# Fitting a minibinder to a bacterial DUF1330 protein

How can a small helical protein cover a surface that is partly oily and partly charged? The site on this target, a bacterial DUF1330 domain-containing protein, combines strands bearing valine and phenylalanine with helices bearing lysine, arginine and glutamate. A binder must bury nonpolar groups without leaving polar ones stripped of water and partners.

Target sequence: MSAYLIVEFTVKDPETYRERYAPIAGQTAKQHAGEVIAGNREFLHGDGSLTSGALVRFTDRETALRWYNSPEFQQLIDVRGVAMDARFSLLDGLPMRADDVRQPV

Starting binder, 78 residues: SNDDDDFSWFLKANMGVLIEEAREIRSKMKLSKEDKEIIEEFFRVAERFRENGGELSQKDKEFLRFFLDFLKEVRRRN

Structure prediction before any mutation:
């Protein structure tokens, strides 16, 4: 089942983010088959301290965690802290057709 | 699956960040008429990006590569 990473963040240092963090972080996620499927979040209500957001799909939860815990992504921790404030969370996908028992009429 | 694929991945993840930065620059910095026109072209490209589900023409991708350099240059001048 697909897994979905929610990334919420506020960029503190745009130059560090664009030049030292985002391209490298993106490459690590792409190497683990991460696909951006939503972005450009508009904040509607609640705690708005993290202003940006993206949704990244992975093949499954294990793959997403393998990426998150990978040496190549984890080595970015210090640069990430300079570039942005962030919250990462992971959701299980729901089966779209797994419970579909519709029979021909 | 090379530099163009990496740039497309980057744009999908970061268009919102670029929109926020462009709005900030427009509101807070002293900009020439030409700088303002570049920023307004960015917003038109961002709208096409949204309308086309995160896909852009090569012309629009070229503009966005230029726009990243523009952001760096505008901040350096201000």
């Amino acid at each position: 089942m697909s897994a979905y990473l929610i990334v919420e963040f506020t960029v503190k240092d745009p130059e560090t983010y664009r030049e030292r963090y985002a391209p490298i972080a993106g490459q690590t996620a792409k190497q683990h088959a991460g696909e951006v499927i939503a972005g450009n979040r508009e904040f509607l209500h609640g705690d708005g301290s993290l202003t940006s957001g993206a949704l990244v799909r992975f093949t499954d939860r294990e793959t997403a965690l393998r990426w998150y815990n990978s040496p190549e992504f984890q080595q970015l921790i210090d640069v990430r802290g300079v570039a942005m404030d962030a919250r990462f969370s992971l959701l299980d996908g729901l089966p779209m057709r797994a419970d579909d028992v519709r029979q021909p009429v | 699956s090379n530099d163009d694929d990496d740039f497309s991945w980057f744009l999908k993840a970061n268009m919102g960040v670029l929109i926020e930065e462009a709005r900030e620059i427009r509101s807070k910095m002293k900009l020439s008429k030409e700088d303002k026109e570049i920023i307004e072209e960015f917003f038109r490209v961002a709208e096409r990006f949204r309308e086309n589900g995160g896909e852009l023409s090569q012309k629009d991708k070229e503009f966005l590569r230029f726009f990243l350099d523009f952001l760096k240059e505008v901040r350096r001048r201000n």

Every structure and outcome here comes from computing and evaluating models of the complex, with nothing measured in the laboratory. Each design makes substitutions in the current lead, the best binder so far.

## 1. Asn2Glu + Asp5Pro + Asn14Gln

In the binder's first helix, Asn2 and Asp5 graze target Lys30, while Asn14 packs against and hydrogen-bonds to target Tyr17. What happens when all three change?

Result: The design comes out far behind in the prediction and is dropped. Gln14 keeps both interactions and binder Glu20 gains contacts, but binder Phe10 loses target Ala22. Proline may disturb the helix, although its effect is not isolated.

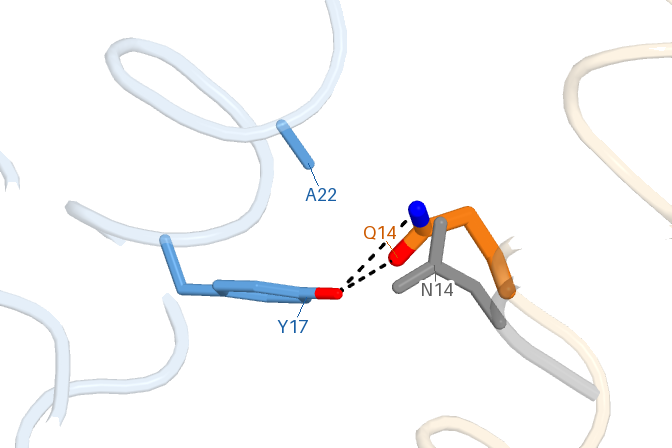
Asn14Gln near target Tyr17 and Ala22, with the old side chain gray, the new one orange and target residues blue. These views use one predicted model apiece and draw its polar contacts as dashes; the text counts only contacts that most of the models share.

## 2. Lys12Arg

Binder Lys12, in helix 1, rests against Val36 on a target strand. Does a different positive side chain matter?

Result: The prediction is essentially unchanged, so lysine stays. Arginine preserves the packing and adds a hydrogen bond to the backbone of target Val36, perhaps gaining little over the bonds that water would supply.

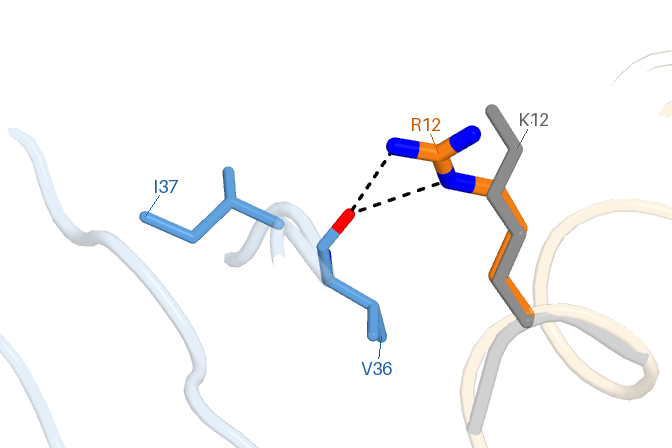
Lys12Arg beside target Val36 and Ile37.

## 3. Asp5Met + Leu68Phe + Lys72Phe

Binder Asp5 skims target Lys30. In helix 3, Leu68 brushes target Arg18, and Lys72 forms a salt bridge with target Glu19. How do large nonpolar replacements fare?

Result: By the model, binding is far less likely, and the starting design stays. Met5 packs against target Lys30 and Phe72 against target Glu15, while Phe68 remains peripheral. The new packing probably fails to repay the lost salt bridge.

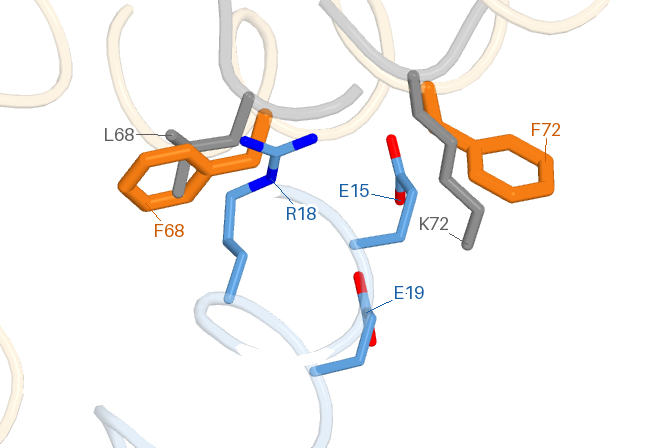
Lys72Phe + Leu68Phe with target Glu15, Arg18 and Glu19.

## 4. Phe10Gln + Gly16Met + Arg75Glu

In helix 1, binder Phe10 lies against target Ala22, and Gly16 just reaches target Asn40. Arg75, in helix 3, grazes target Pro14. What do these substitutions do?

Result: The design falls far behind in the prediction and is discarded. The model cannot place it reliably, so its contacts are unknown. A polar amide may be a poor substitute for a ring covering alanine.

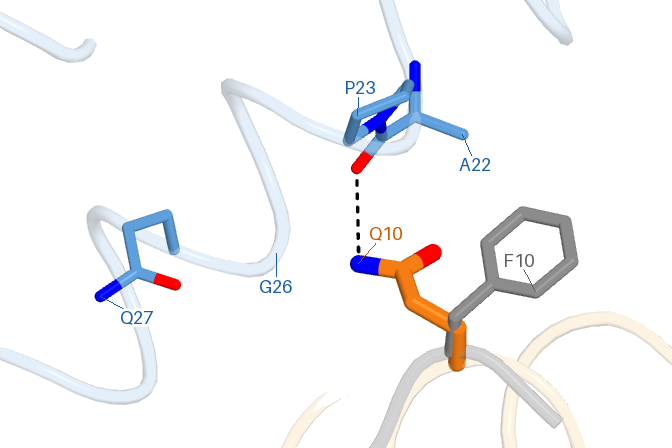
Phe10Gln facing target Ala22, Pro23, Gly26 and Gln27.

## 5. Asp5Glu + Val17Tyr + Glu20Arg

Along helix 1, binder Asp5 hardly reaches target Lys30, Val17 sits against target Phe9 and Val11, and Glu20 hydrogen-bonds to target Thr51 and Ser52. What if each side chain grows?

Result: This design comes out ahead in the prediction and becomes the current lead. Glu5 forms a salt bridge with target Lys30. Binder Tyr17 keeps valine's partners and also reaches the target's own Tyr17, while Arg20 trades the hydrogen bonds for packing against target Thr51. Fuller coverage of the aromatic patch is a plausible reason, but the three substitutions share the credit.

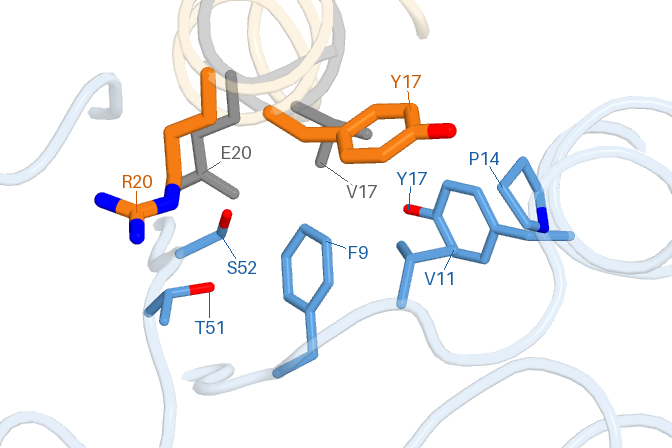
Val17Tyr + Glu20Arg among target Phe9, Val11, Tyr17, Thr51 and Ser52.

## 6. Asn14Asp + Gln58Lys + Asn78Gln

Binder Asn14 hydrogen-bonds to target Tyr17, whereas Gln58 in helix 3 and the terminal Asn78 have no lasting contacts. How does the model judge these replacements?

Result: It finds the design far less likely to bind and gives no dependable pose, so the current lead holds. Aspartate resembles asparagine in shape but is charged and lacks its hydrogen-bond donor, which may be costly beside an aromatic patch.

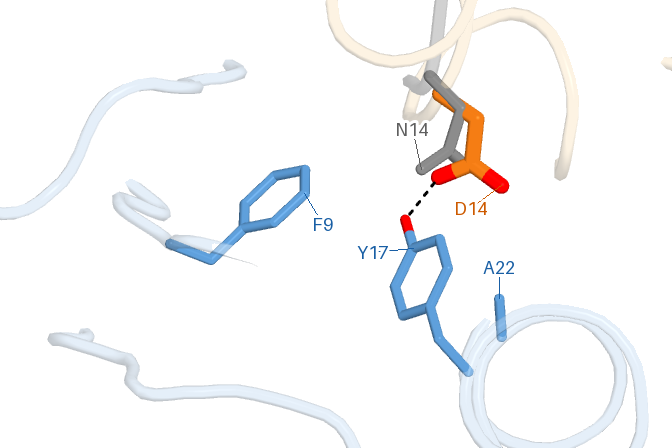
Asn14Asp with target Phe9, Tyr17 and Ala22.

## 7. Lys12Tyr + Ala13Pro + Gly16Ala

Binder Lys12 and Ala13 both lean on target Val36, and Gly16 lightly touches target Asn40. What follows from changing the middle of helix 1?

Result: The prediction puts this design far behind, with no trustworthy placement, and it is set aside. Proline is the natural suspect, since it lacks the backbone hydrogen that a continuous helix needs.

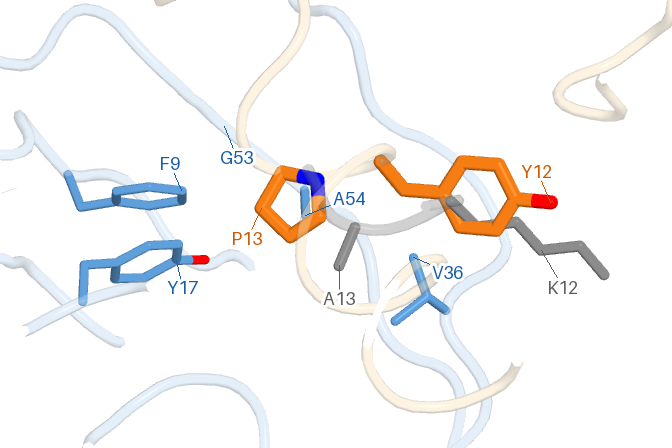
Ala13Pro + Lys12Tyr near target Phe9, Tyr17, Val36 and Ala54.

## 8. Asn2Glu + Glu5Asp + Val74Leu

Binder Asn2 grazes target Lys30, Glu5 forms a salt bridge with it, and Val74 in helix 3 has no regular target partner. Do these modest substitutions register?

Result: The design is about level in the prediction and is not adopted. Glu2 and Asp5 only brush the lysine, and Leu74 makes no lasting contact. The salt bridge from position 5 therefore seems dispensable, unless the other substitutions offset its loss.

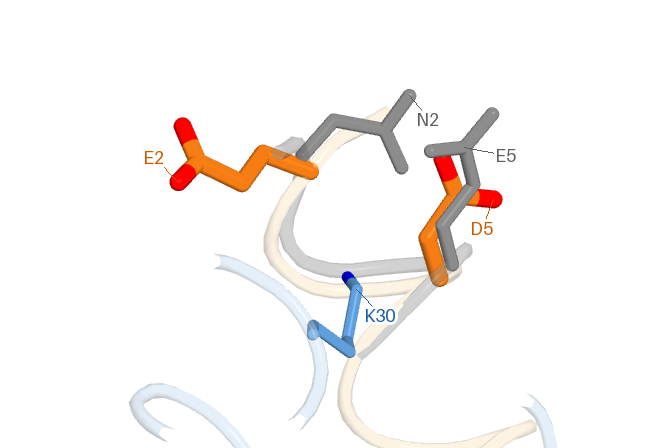
Asn2Glu + Glu5Asp beside target Lys30.

## 9. Lys12Arg

Binder Lys12 still packs against target Val36. How does arginine fare now that positions 5, 17 and 20 have changed?

Result: By the model, binding is about as likely as before, and lysine remains. The hydrogen bond to the backbone of target Val36 reappears, a reminder that an extra contact need not improve a design.

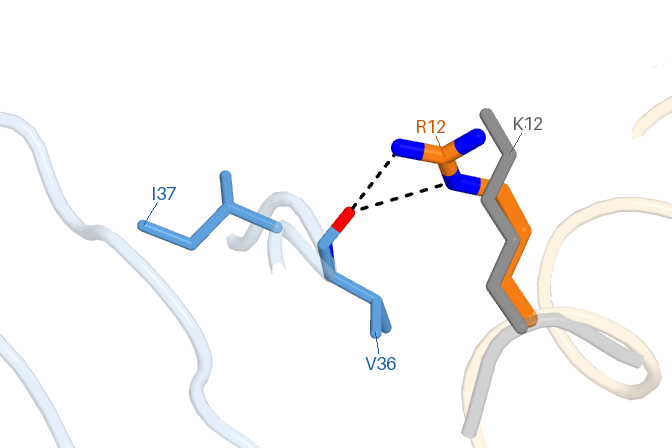
Lys12Arg next to target Val36 and Ile37.

## 10. Asp6Arg + Lys12Tyr + Tyr17His

In helix 1, binder Asp6 forms a salt bridge with target Lys30, Lys12 meets target Val36, and Tyr17 covers target Phe9, Val11 and Tyr17. What comes of rearranging charges and rings?

Result: The design lands far behind in the prediction, without a reliable pose, and is dropped. Arg6 may repel the target lysine, and the smaller, more polar histidine may cover the patch poorly.

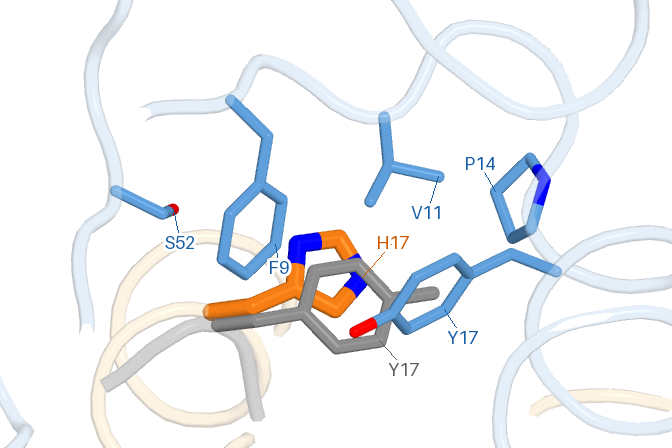
Tyr17His among target Phe9, Val11, Pro14, Tyr17 and Ser52.

## 11. Asp6Glu + Ala13Ile + Asn14Ile

Binder Asp6, Ala13 and Asn14 contact target Lys30, Val36 and Tyr17, respectively. What is the effect of a longer acid and two branched hydrocarbons?

Result: Binding becomes much less likely, by the model, and nothing is kept. No clear pose emerges. Ile13 may crowd the target strand, and Ile14 cannot make asparagine's side-chain hydrogen bond.

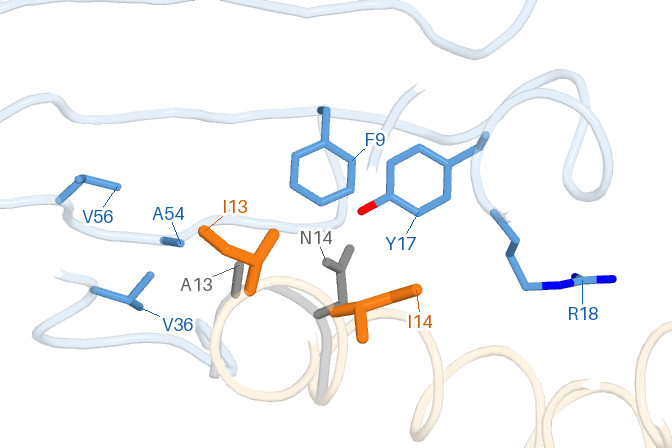
Ala13Ile + Asn14Ile with target Phe9, Tyr17, Val36 and Val56.

## 12. Ala13Asp + Tyr17Phe + Glu21Lys

Binder Ala13 touches target Val36, and binder Tyr17 covers the aromatic patch. Further along helix 1, Glu21 grazes target Pro14 in the current lead. How does this combination compare?

Result: It comes out far behind in the prediction and is discarded, its placement uncertain. Asp13 could bury a charge against valine, while Lys21 could repel target Arg18, which pairs with Glu21 in the starting design. The milder Tyr17Phe cannot be judged separately.

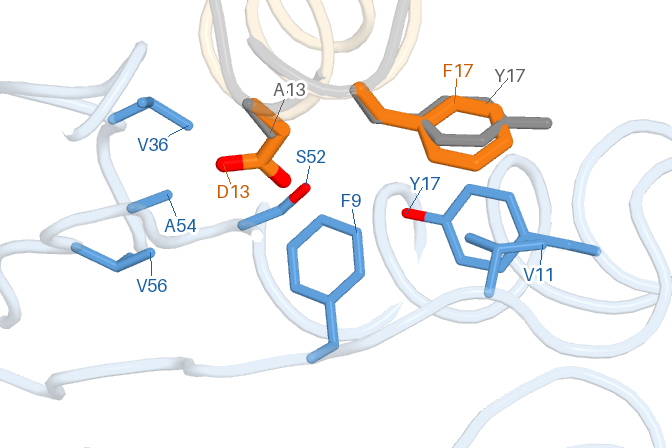
Tyr17Phe + Ala13Asp, overlaid on the earlier design's pose, with target Phe9, Val11, Tyr17 and Val36.

## 13. Ser8Asp

Binder Ser8 sits in helix 1 with no persistent target contact. Does a negative charge here make a difference?

Result: The design is more likely to bind, by the model, and becomes the current lead. Asp8 has no persistent partner either, so contacts do not explain the gain. An effect on the helix or on longer-range electrostatics is possible.

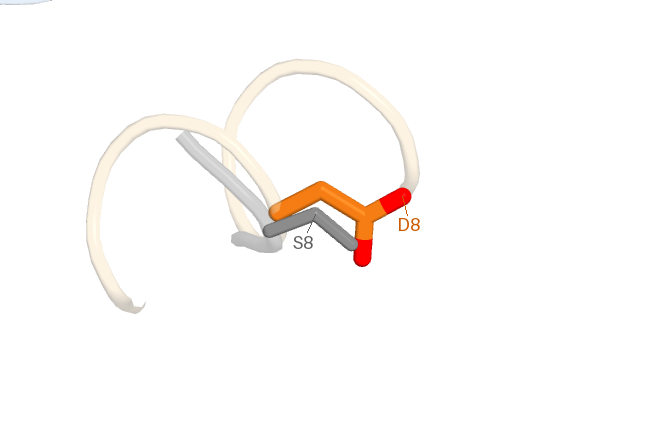
Ser8Asp, with no target residue close enough to draw.

## 14. Lys12Arg + Met29Phe + Asp69Lys

Binder Lys12 rests on target Val36, while Met29 in a loop and Asp69 in helix 3 lack stable target contacts. What happens when they change together?

Result: The design comes out ahead in the prediction, and all three substitutions enter the current lead. Arg12 makes its backbone hydrogen bond, while Phe29 and Lys69 still lack stable contacts. Elsewhere, binder Phe10 gains packing against target Pro23, and binder Lys72 a salt bridge with target Glu15. Since Lys12Arg alone changes little in earlier designs, the other substitutions or the combination may adjust how the helices sit.

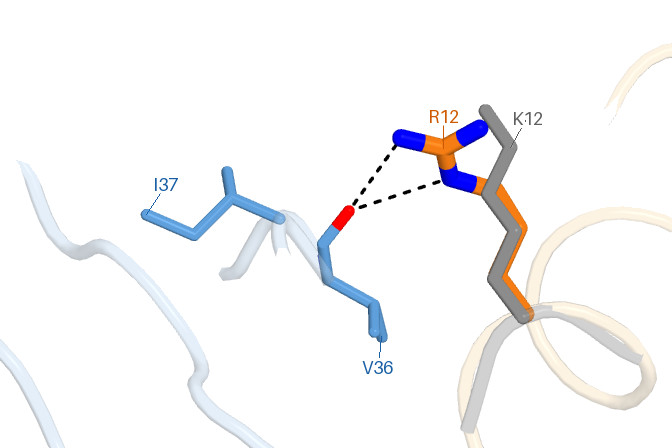
Lys12Arg alongside target Val36 and Ile37.

## 15. Tyr17Leu + Ile19Asn + Leu68Glu

Binder Tyr17 spans target Phe9, Val11 and Tyr17. Its helix 1 neighbor Ile19 skims target Asn40, and binder Leu68 skims target Arg18. Where do leucine, an amide and an acid leave the design?

Result: It trails far behind in the prediction and is dropped. Glu68 gains a salt bridge with target Arg18, but Leu17 misses target Phe9. Binder Phe10, Leu71 and Lys72 also lose packing against target Pro23, Arg18 and Glu15, respectively. The new charge pair apparently cannot offset such widespread loosening.

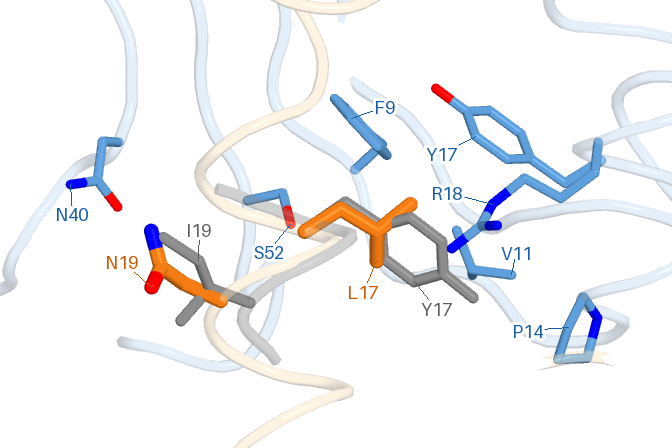
Tyr17Leu + Ile19Asn near target Phe9, Val11, Tyr17 and Asn40.

## 16. Glu5Lys + Leu18Gly + Arg75Ile

Binder Glu5 pairs with target Lys30, and Leu18 in helix 1 brushes target Arg18. Binder Arg75 packs against target Pro14, close to the positive charge of that same arginine. What does replacing all three do?

Result: By the model, this design is far less likely to bind, so the current lead stays. Ile75 removes the like-charge pairing but gives up the proline contact, and Lys5 loses the salt bridge. Binder Phe10 and Lys72 also shed packing. Gly18, which has no lasting target contact, may destabilize the helix through its flexibility.

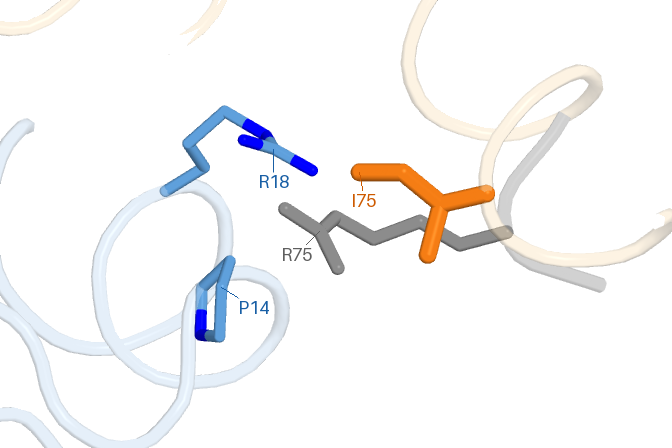
Arg75Ile beside target Pro14 and Arg18.

## 17. Arg20Gln

In the current lead, binder Arg20 packs against and hydrogen-bonds to target Thr51. How does a neutral amide compare?

Result: The two designs roughly tie in the prediction, and arginine stays. Gln20 keeps the packing and hydrogen-bonds to target Ser52 and to both the side chain and backbone of target Thr51. These uncharged partners seem not to require a positive residue.

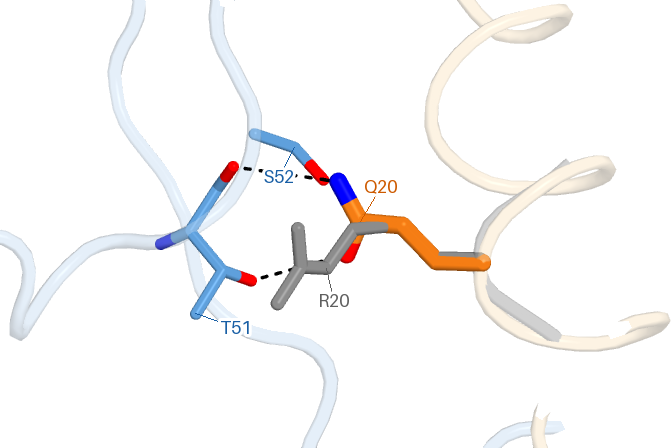
Arg20Gln with target Thr51 and Ser52.

## What this target wants from a binder

The best overall is design 14, which comes out far ahead of the start in the prediction and has a confidently modelled interface. It carries Asp5Glu + Ser8Asp + Lys12Arg + Val17Tyr + Glu20Arg + Met29Phe + Asp69Lys.

Final sequence: SNDDEDFDWFLRANMGYLIREAREIRSKFKLSKEDKEIIEEFFRVAERFRENGGELSQKDKEFLRFFLKFLKEVRRRN

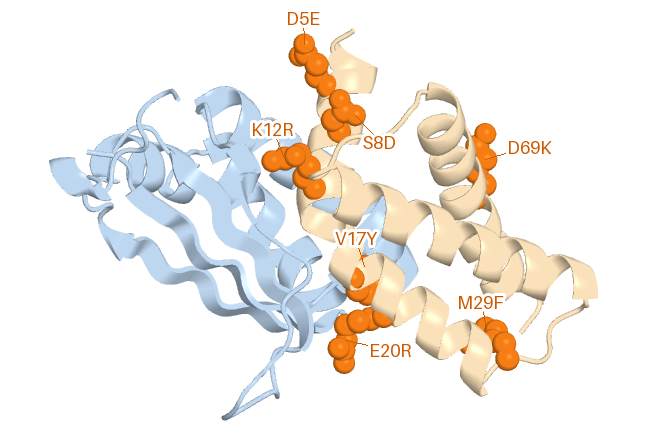
The whole final complex, with the target pale blue, the binder pale orange and side chains that differ from the start as orange spheres.

The predictions favor an unbroken first helix that lays aromatic rings across the target. Binder Trp9, never varied, packs between a target helix and the strand residues Val36 and Val56. Binder Phe10 covers target Ala22 and Pro23, and binder Tyr17 covers target Phe9, Val11 and Tyr17. Between the rings, the favored designs keep a small Ala13 and a neutral, hydrogen-bonding Asn14.

Around this core, they favor complementary charges: acids at binder positions 5 and 6 near target Lys30, Glu21 facing target Arg18, and Lys72 facing target Glu15 and Glu19. Binder Leu71 adds packing against target Arg18. Position 12 accepts lysine or arginine, position 20 accepts arginine or glutamine, and Asp8 helps without a direct contact.

The predictions disfavor designs that put proline into helix 1 or glycine at position 18, add bulk or charge at 13, remove the rings at 10 or 17, or reverse the paired charges. Those warnings all come from grouped substitutions, so each marks a likely risk rather than an isolated cause.